Q: The target is the copper chaperone CopZ from Eubacteriales: MVEAKNSVSMSTRVGGLSDEGGKKEIEHNLMQVDGVQDVQVSLDEKKVTVNFDQTVISNDYILRTLNSLGYSPYIEY

The starting binder is an antibody Fv: VH: QVQLQESGPGLVKPSETLSLTCTVSGFSLASYEWHWVRQAPGKGLEWLGVIIGYVVEVYNTPFTSRLTISVDTSKNQFSLKLSSVTAADTAVYYCARGVDNALDHWGQGTLVTVSS VL: EIVLTQSPDFQSVTPKEKVTITCRASQSVDSNLHWYQQKPDQSPKLLIKHASKLQSGIPSRFSGSGSGTDFTLTINSLEAEDAATYYCQQSKYYSLTFGQGTKLEIK

Folding the sequences together gives this model.
């Protein structure tokens, strides 16, 4: 049970996400980031939802982290 | 001229889903931020959420379980779906373009009434 | 959530007078504070961005000032067409929030 002060929920679809390995990689790496409170990954939607403390980190930092792991946000073609 | 125009049903029954579309001309949805804002009759402005770059979504906290914003790139439209509506959701709904989360272009607004 | 409190809620004013509207944030938003005008039965219109940057096409009688938690919108020499409701909005933190509005009427 976590009381979310200044929490925000951001969702983004990402490229390169195709299997459980990618899902676990995203979950593991984002949960290591200070300020990240929860990570939910949907393989079906190719979507990552992150709850984070916006006084600690920003949307942009989370998006850059996904990009550096190879899961760039993009329009699904 | 840039133009944003809301469309959708003006009347929605309680517990059903409110669905609106904003048609954008003059700009690609790939640029800028695309916001929804509402205003209950006689009340102030309430920010609902934003979609950025077609895929990044941020929602106002009380709406995270009920609200979806999506894009149709072929029609240059973005849409709002608000599920499980009640009378408290009766409002004029605006779509708006944002730059650095300042809303510099607004649609004309559309009244949606939630009533049995 | 950042609460924005405007003052006054309502003001009846004489044309040609100077009008001042304030917006106080519950915590610092730096200069990420914007002002909107909403005339009766119309959409909001952005007047001032980032506390003090007047938008293109907005008359120069409008100005904004402030930073941190205390912000002011000024209308120098009010005109009849300025009868409207004015809102401040912060963009430092999600969720984006608006003040409750200040309604100006002409005597």
């Amino acid at each position: 049970m976590v009381e979310a002060k200044n929490s925000v929920s951001m969702s983004t679809r990402v490229g390169g996400l195709s299997d459980e390995g990618g899902k676990k990689e995203i979950e593991h790496n984002l949960m290591q980031v200070d300020g990240v409170q929860d990570v939910q990954v949907s393989l079906d939607e190719k979507k990552v939802t992150v709850n984070f403390d916006q006084t600690v980190i920003s949307n942009d930092y989370i998006l850059r982290t996904l990009n550096s792991l190879g899961y760039s946000p993009y329009i699904e073609y | 001229q840039v133009q944003l125009q809301e469309s959708g049903p003006g009347l929605v029954k309680p517990s059903e889903t409110l669905s609106l579309t904003c048609t954008v001309s003059g700009f690609s949805l790939a640029s800028y931020e695309w916001h929804w804002v509402r205003q209950a009759p006689g009340k102030g402005l309430e920010w609902l959420g934003v979609i950025i770059g077609y895929v990044v979504e941020v929602y106002n906290t009380p709406f995270t379980s009920r609200l979806t914003i999506s894009v149709d790139t072929s029609k240059n439209q973005f849409s709002l779906k608000l599920s499980s509506v009640t009378a408290a959701d009766t409002a004029v709904y605006y779509c708006a373009r944002g730059v650095d989360n300042a809303l510099d272009h607004w649609g004309q607004g559309t009244l949606v009434t939630v009533s049995s | 959530e950042i609460v924005l409190t405007q003052s006054p809620d309502f003001q009846s004013v004489t044309p040609k007078e100077k009008v001042t509207i304030t917006c106080r944030a519950s915590q610092s938003v730096d200069s990420n504070l914007h002002w909107y005008q909403q005339k009766p039965d119309q959409s909001p219109k952005l007047l001032i961005k980032h506390a003090s940057k007047l938008q293109s096409g907005i008359p120069s009688r409008f100005s904004g000032s402030g930073s941190g938690t205390d912000f002011t919108l000024t209308i120098n020499s009010l005109e009849a067409e300025d009868a409207a409701t004015y809102y401040c909005q912060q963009s430092k933190y999600y969720s984006l929030t608006f003040g409750q509005g200040t309604k100006l009427e002409i005597k």

Where do they meet?

A: Heavy-chain CDR-H2 lies along a target strand, with Glu57 making a backbone-to-backbone hydrogen bond to target Ser11. Heavy-chain Val56 and Val58 rest against target Met10, and Val56 also reaches Leu63 in a target helix. Heavy-chain Val55 touches target Arg13, Pro73 and Tyr74, while its neighbour Tyr54 meets target Ile75. In light-chain CDR-L3, Tyr93 lies against target loop residues Gln54 and Thr55, and Tyr94 contacts target Val8 while its backbone hydrogen-bonds to Gln54. Numbering runs sequentially along each chain and follows no antibody scheme. All structures and binding outcomes here are computed predictions, not measurements.

Q: How does heavy-chain Glu57Tyr fare?

A: It ranks worse than the starting design, which remains the incumbent, the best so far. Glutamate pairs its backbone with target Ser11, but this mutant cannot be placed reliably on the target, so there are no new contacts to explain the result.

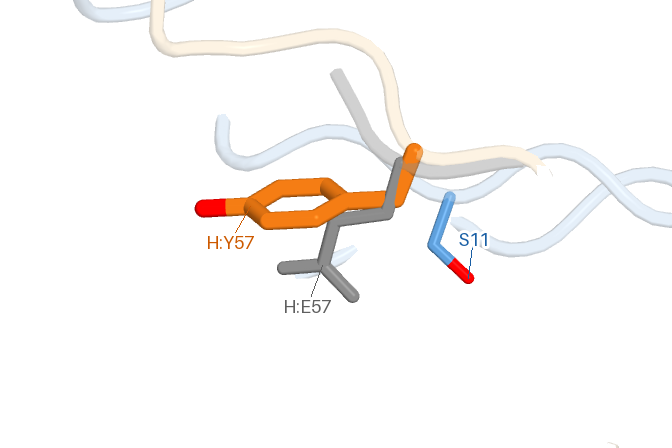
Heavy-chain Glu57Tyr beside target Ser11, with the old side chain gray, the new one orange and the target blue. Only one of the repeated predictions is pictured each time, with dashes for its possible hydrogen bonds; only those that persist from model to model count as bonds in the text.

Q: And heavy-chain Val58Ile?

A: That mutant ranks better and becomes the incumbent. Both side chains sit against target Met10. Isoleucine keeps valine's branched, hydrophobic character and adds a carbon, so it may fill the space beside the methionine more fully.

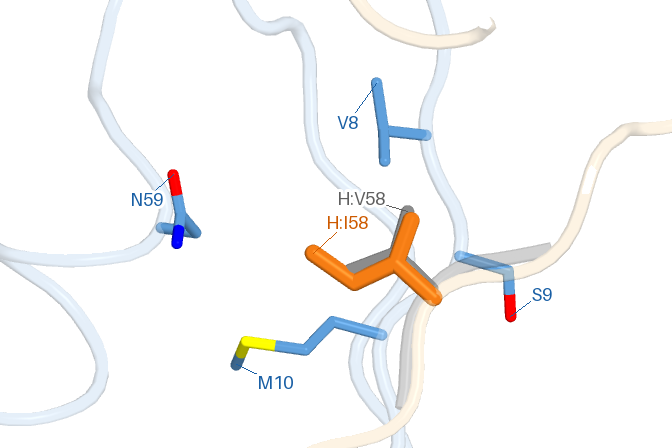
Heavy-chain Val58Ile with target Val8, Ser9, Met10 and Asn59.

Q: What does light-chain Tyr93Trp do?

A: The ranking is essentially unchanged, and tyrosine stays. Tryptophan covers the same target residues, Gln54 and Thr55, suggesting that either aromatic face can lie against this loop.

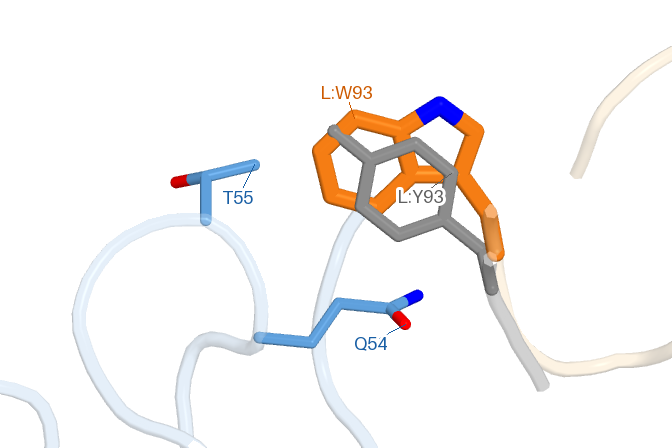
Light-chain Tyr93Trp with target Gln54 and Thr55.

Q: What about light-chain Tyr93Ser?

A: It ranks far worse than the incumbent. No dependable binding arrangement emerges, so the reason is uncertain, but serine is probably too small to replace the ring against target Gln54 and Thr55.

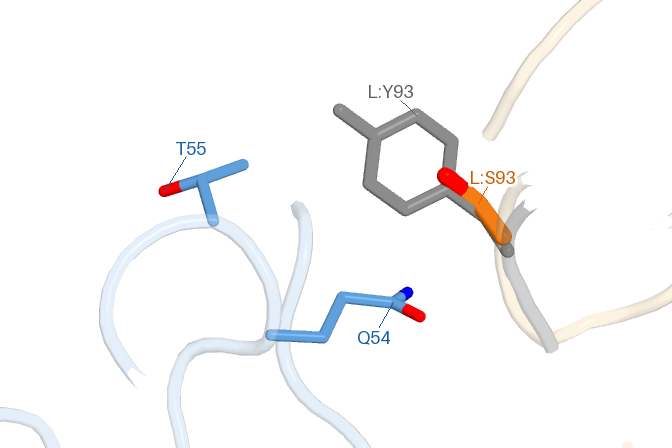
Light-chain Tyr93Ser with target Gln54 and Thr55.

Q: Suppose heavy-chain Glu57Leu and light-chain Tyr94Arg come together?

A: The double mutant ranks far worse, and neither substitution is kept. In the incumbent, the glutamate bonds to target Ser11 and the tyrosine engages target Val8 and Gln54. The mutant's placement is too uncertain to say which contacts survive, and neither substitution can be blamed alone.

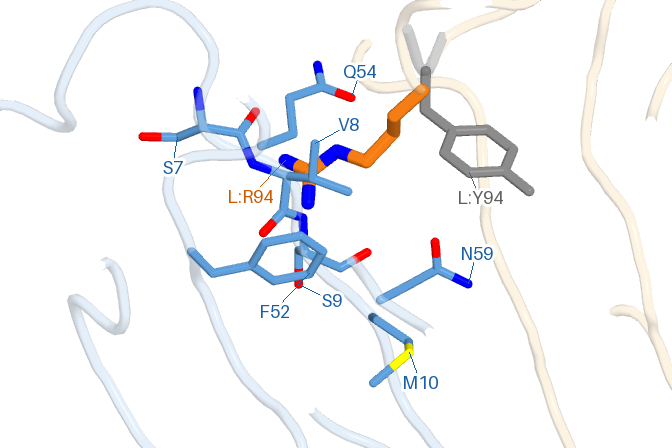
Light-chain Tyr94Arg near target Val8, Gln54 and Asn59, with the mutant laid onto the earlier design's pose.

Q: How does light-chain Tyr93Asn compare?

A: This one ranks far worse, leaving the incumbent in place. A short amide may be a poor substitute for the broad ring on target Gln54 and Thr55, though there is no trustworthy model of the complex to confirm that.

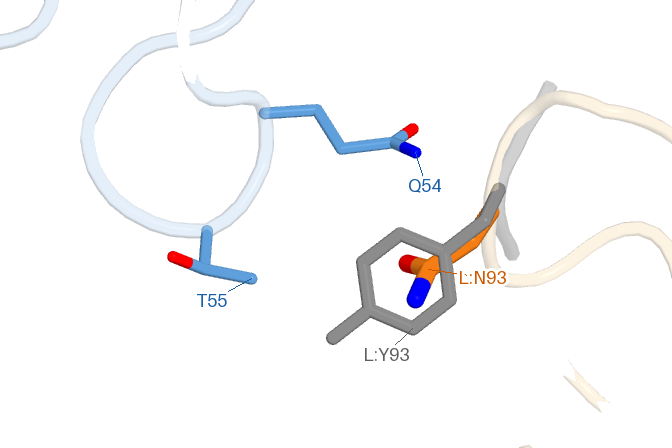
Light-chain Tyr93Asn with target Gln54 and Thr55.

Q: What happens with heavy-chain Val55Gly plus Val56Thr?

A: Together they rank better, and both enter the incumbent. Val55 by now leans on target Arg13 and Tyr77, whereas glycine only grazes those residues, Ser11 and Thr12. Threonine, similar to valine in shape, preserves position 56's contacts with target Met10 and Leu63, and adds packing and a hydrogen bond with target Thr12. Less bulk and a new polar partner may help the loop settle against the strand, but this mutant cannot separate the two effects.

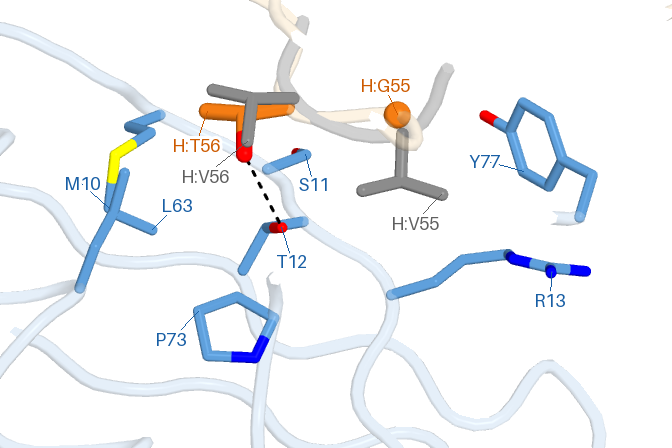
Heavy-chain Val55Gly and Val56Thr with target Met10, Thr12, Arg13, Leu63 and Tyr77.

Q: And heavy-chain Glu57Tyr on this incumbent?

A: Now it ranks better and is carried forward. Tyrosine retains the backbone bond to target Ser11, lies against that residue and hydrogen-bonds to target Lys47. Heavy-chain Ile58 also gains contact with target Val8. The same substitution ranks worse in the starting design, so the altered neighbours presumably position the loop to make use of the ring.

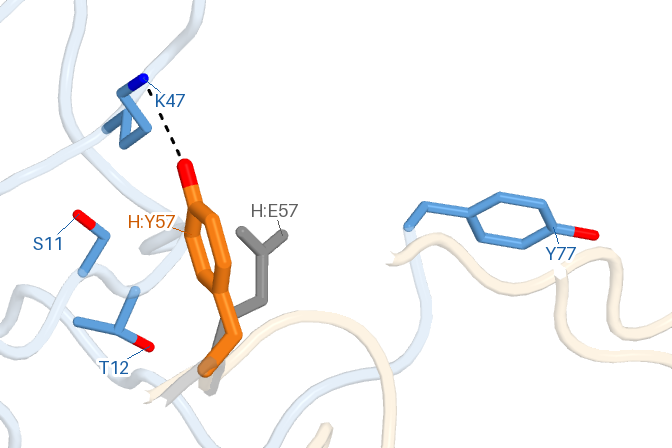
Heavy-chain Glu57Tyr with target Ser11, Thr12, Lys47 and Tyr77.

Q: What does heavy-chain Gly55Val give?

A: A mutant that ranks far worse, so glycine stays. In the incumbent, glycine now pairs its backbone with that of target Arg13. Valine keeps this bond, adds a backbone hydrogen bond to target Thr12 and touches target Ile75, but the binder shifts. Heavy-chain Tyr54 trades target Ile75 and Glu76 for Tyr77, and heavy-chain Thr56 stops packing against target Thr12. Making room for valine seems to disturb its neighbours.

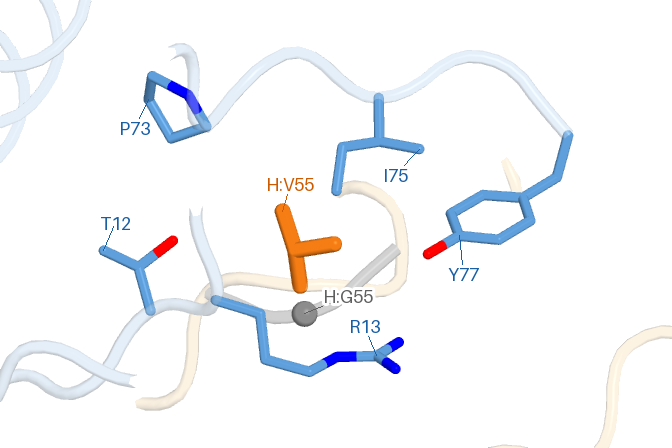
Heavy-chain Gly55Val with target Thr12, Arg13, Pro73, Ile75 and Tyr77.

Q: How about heavy-chain Tyr54Arg?

A: It ranks far worse and is dropped. Tyrosine rests on target Ile75 and Glu76, while arginine lies against Glu76 and Tyr77, with no salt bridge predicted despite the nearby acid. Heavy-chain Ile58 also loses target Val8, and light-chain Tyr93 loses target Thr55. An aromatic surface appears to suit this spot better than a flexible, charged chain.

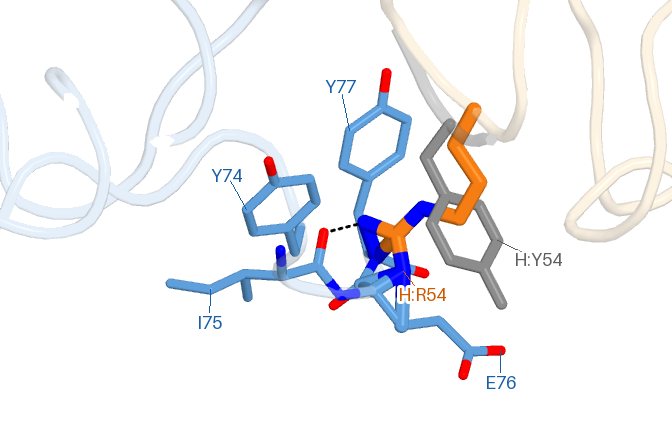
Heavy-chain Tyr54Arg with target Tyr74, Ile75, Glu76 and Tyr77.

Q: Where does heavy-chain Tyr59Phe land?

A: It ranks worse, so tyrosine remains. That CDR-H2 tyrosine has no consistent target contact, and phenylalanine merely brushes target Ser9. However, the bond from heavy-chain Tyr57 to target Lys47 disappears, hinting that the hydroxyl at position 59 supports the loop indirectly.

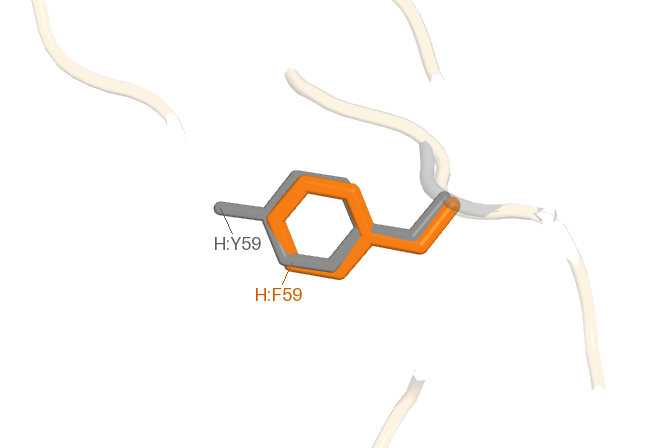
Heavy-chain Tyr59Phe, with no target residue near enough to draw.

Q: And heavy-chain Gly55Ser?

A: Serine ranks far worse than glycine and is not kept. The backbone bond to target Arg13 persists, and serine adds packing there and a hydrogen bond to the backbone of target Pro73. Yet heavy-chain Tyr54 loses target Ile75, and heavy-chain Ile58 loses target Val8 and Asn59. As with valine, local gains apparently come at the expense of the wider fit.

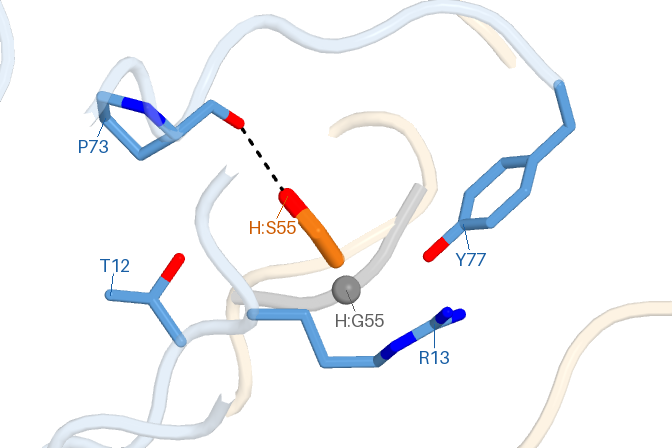
Heavy-chain Gly55Ser with target Thr12, Arg13, Pro73 and Tyr77.

Q: What about heavy-chain Trp34Lys, in CDR-H1?

A: The mutant ranks better and takes over as incumbent. Neither the bulky tryptophan nor the charged lysine stays in touch with the target, so the contacts do not explain the gain.

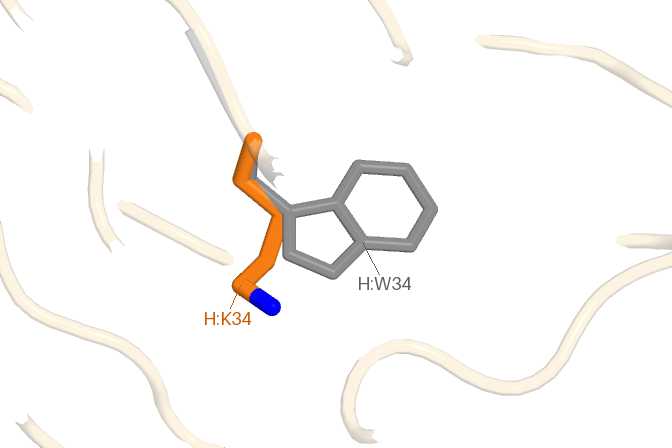
Heavy-chain Trp34Lys, with no target residue close enough to show.

Q: How does heavy-chain Ile58Tyr do?

A: It ranks far worse, and isoleucine stays. Isoleucine nestles against target Val8 and Met10, while the tyrosine mutant has no reliably modelled placement. The ring may be too large for a space that accepts valine and favors isoleucine.

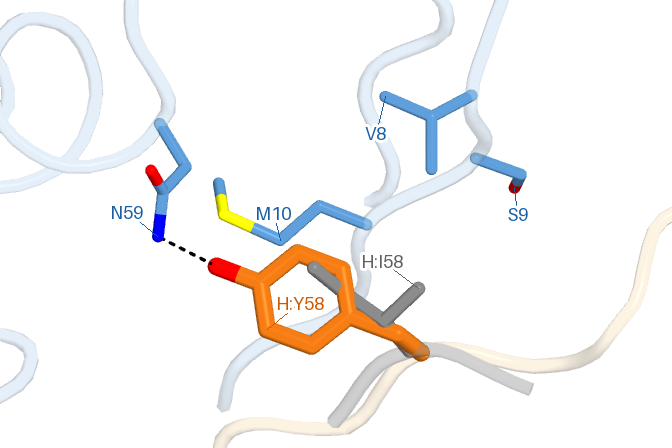
Heavy-chain Ile58Tyr with target Val8, Ser9, Met10 and Asn59.

Q: What comes of light-chain Tyr94Val?

A: Against the incumbent it ranks far worse. Valine keeps the contact with target Val8 and the backbone bond to target Gln54, and even reaches target Asn59, but heavy-chain Tyr57 loses its bond to target Lys47. The light-chain ring, which is retained, may help hold both chains in position.

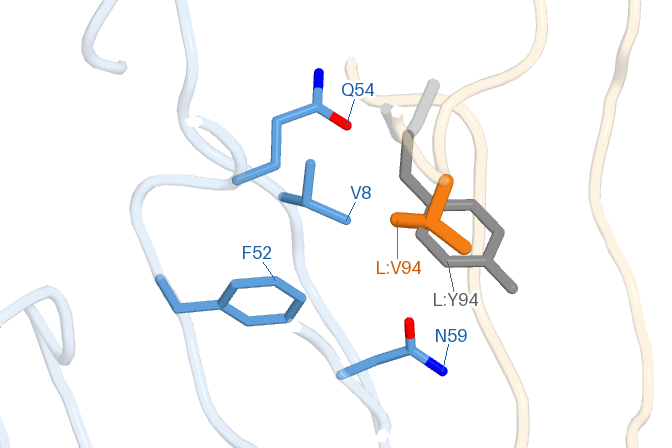
Light-chain Tyr94Val with target Val8, Phe52, Gln54 and Asn59, the old binder laid onto the new pose.

Q: And heavy-chain Tyr57Glu?

A: The reversal ranks worse, so tyrosine stays. Glutamate maintains the backbone pairing with target Ser11 but gives up the packing there and the bond to target Lys47, despite its complementary charge. Heavy-chain Ile58 also loses target Val8. In this version of the loop, tyrosine's reach and flat surface seem more useful than a charge.

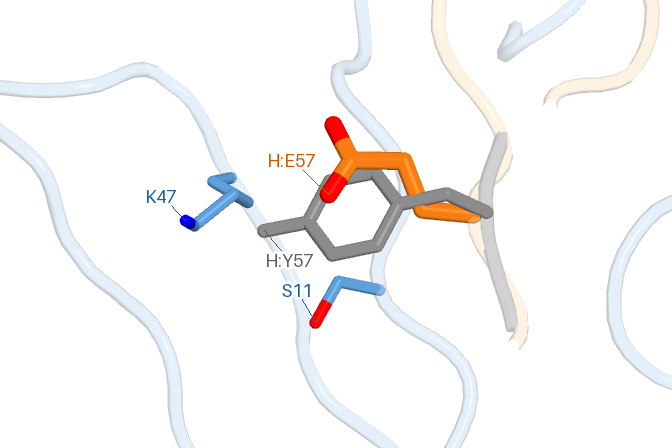
Heavy-chain Tyr57Glu with target Ser11 and Lys47.

Q: What is the effect of heavy-chain Thr56Leu?

A: Leucine ranks far worse and is discarded. It still touches target Met10, Thr12 and Leu63, but threonine's hydrogen bond to Thr12 is gone. So are the backbone bond from heavy-chain Gly55 to target Arg13 and the contact of heavy-chain Ile58 with target Val8. A longer side chain without a hydroxyl probably keeps the loop from lying close to the strand.

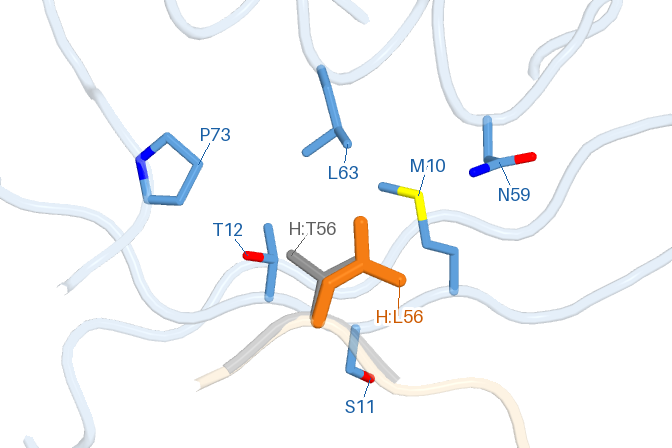
Heavy-chain Thr56Leu with target Met10, Thr12, Asn59, Leu63 and Pro73.

Q: How does light-chain Tyr93Asn fare on the present incumbent?

A: It ranks worse, and tyrosine is kept. This time the mutant has a modelled placement, and both residues touch target Gln54, so the contacts alone do not explain the drop. A preference for a broad ring would fit the serine and tryptophan results too.

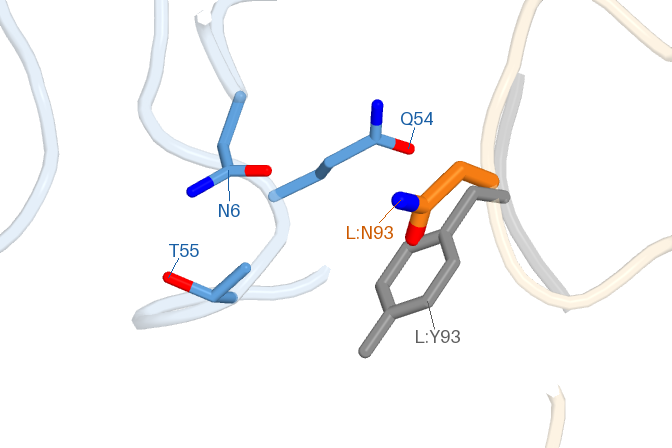
Light-chain Tyr93Asn with target Asn6, Gln54 and Thr55.

Q: Which design is best overall?

A: The one carrying heavy-chain Trp34Lys, Val55Gly, Val56Thr, Glu57Tyr and Val58Ile, with the light chain unchanged: VH: QVQLQESGPGLVKPSETLSLTCTVSGFSLASYEKHWVRQAPGKGLEWLGVIIGYGTYIYNTPFTSRLTISVDTSKNQFSLKLSSVTAADTAVYYCARGVDNALDHWGQGTLVTVSS VL: EIVLTQSPDFQSVTPKEKVTITCRASQSVDSNLHWYQQKPDQSPKLLIKHASKLQSGIPSRFSGSGSGTDFTLTINSLEAEDAATYYCQQSKYYSLTFGQGTKLEIK

It ranks far better than the start, and its interface is predicted with confidence. In that model, heavy-chain Tyr54 spans target Tyr74 through Tyr77, and heavy-chain framework residue Thr73 hydrogen-bonds to target Glu76.

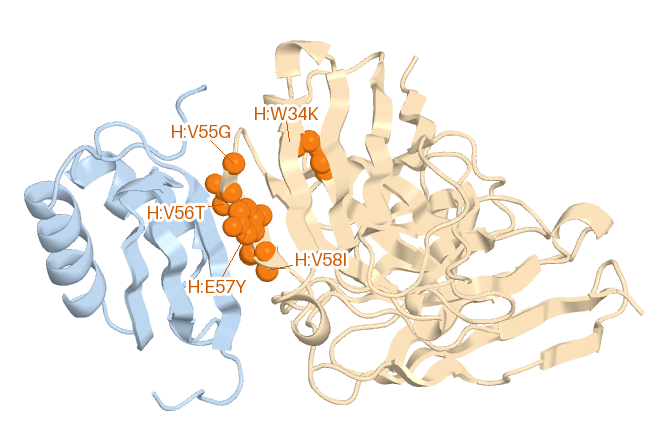
The whole final complex, with the target pale blue, the binder pale orange and the side chains that differ from the start as orange spheres.

Q: So what does this target want from a binder?

A: The predictions favor a heavy-chain CDR-H2 that pairs its backbone with target Ser11 and Arg13. Along that loop, they favor tyrosine at 54 against the target's C-terminal residues, glycine at 55, and threonine at 56 to touch target Met10 and Leu63 while bonding to Thr12. Isoleucine at 58 suits target Val8 and Met10, and with those neighbours in place, tyrosine at 57 reaches target Lys47. Heavy-chain Lys34 and Tyr59 are also preferred, though neither has a steady target contact. On the light chain, the predictions favor an aromatic residue at 93 against target Gln54 and tyrosine at 94 against target Val8.

They disfavor even a small side chain at heavy-chain 55 in this loop, arginine at 54, oversized residues at 56 or 58, and small replacements for the two light-chain rings. An added contact does not ensure better predicted binding when neighbouring residues lose theirs, and a substitution that ranks worse in one setting can rank better once the loop around it changes.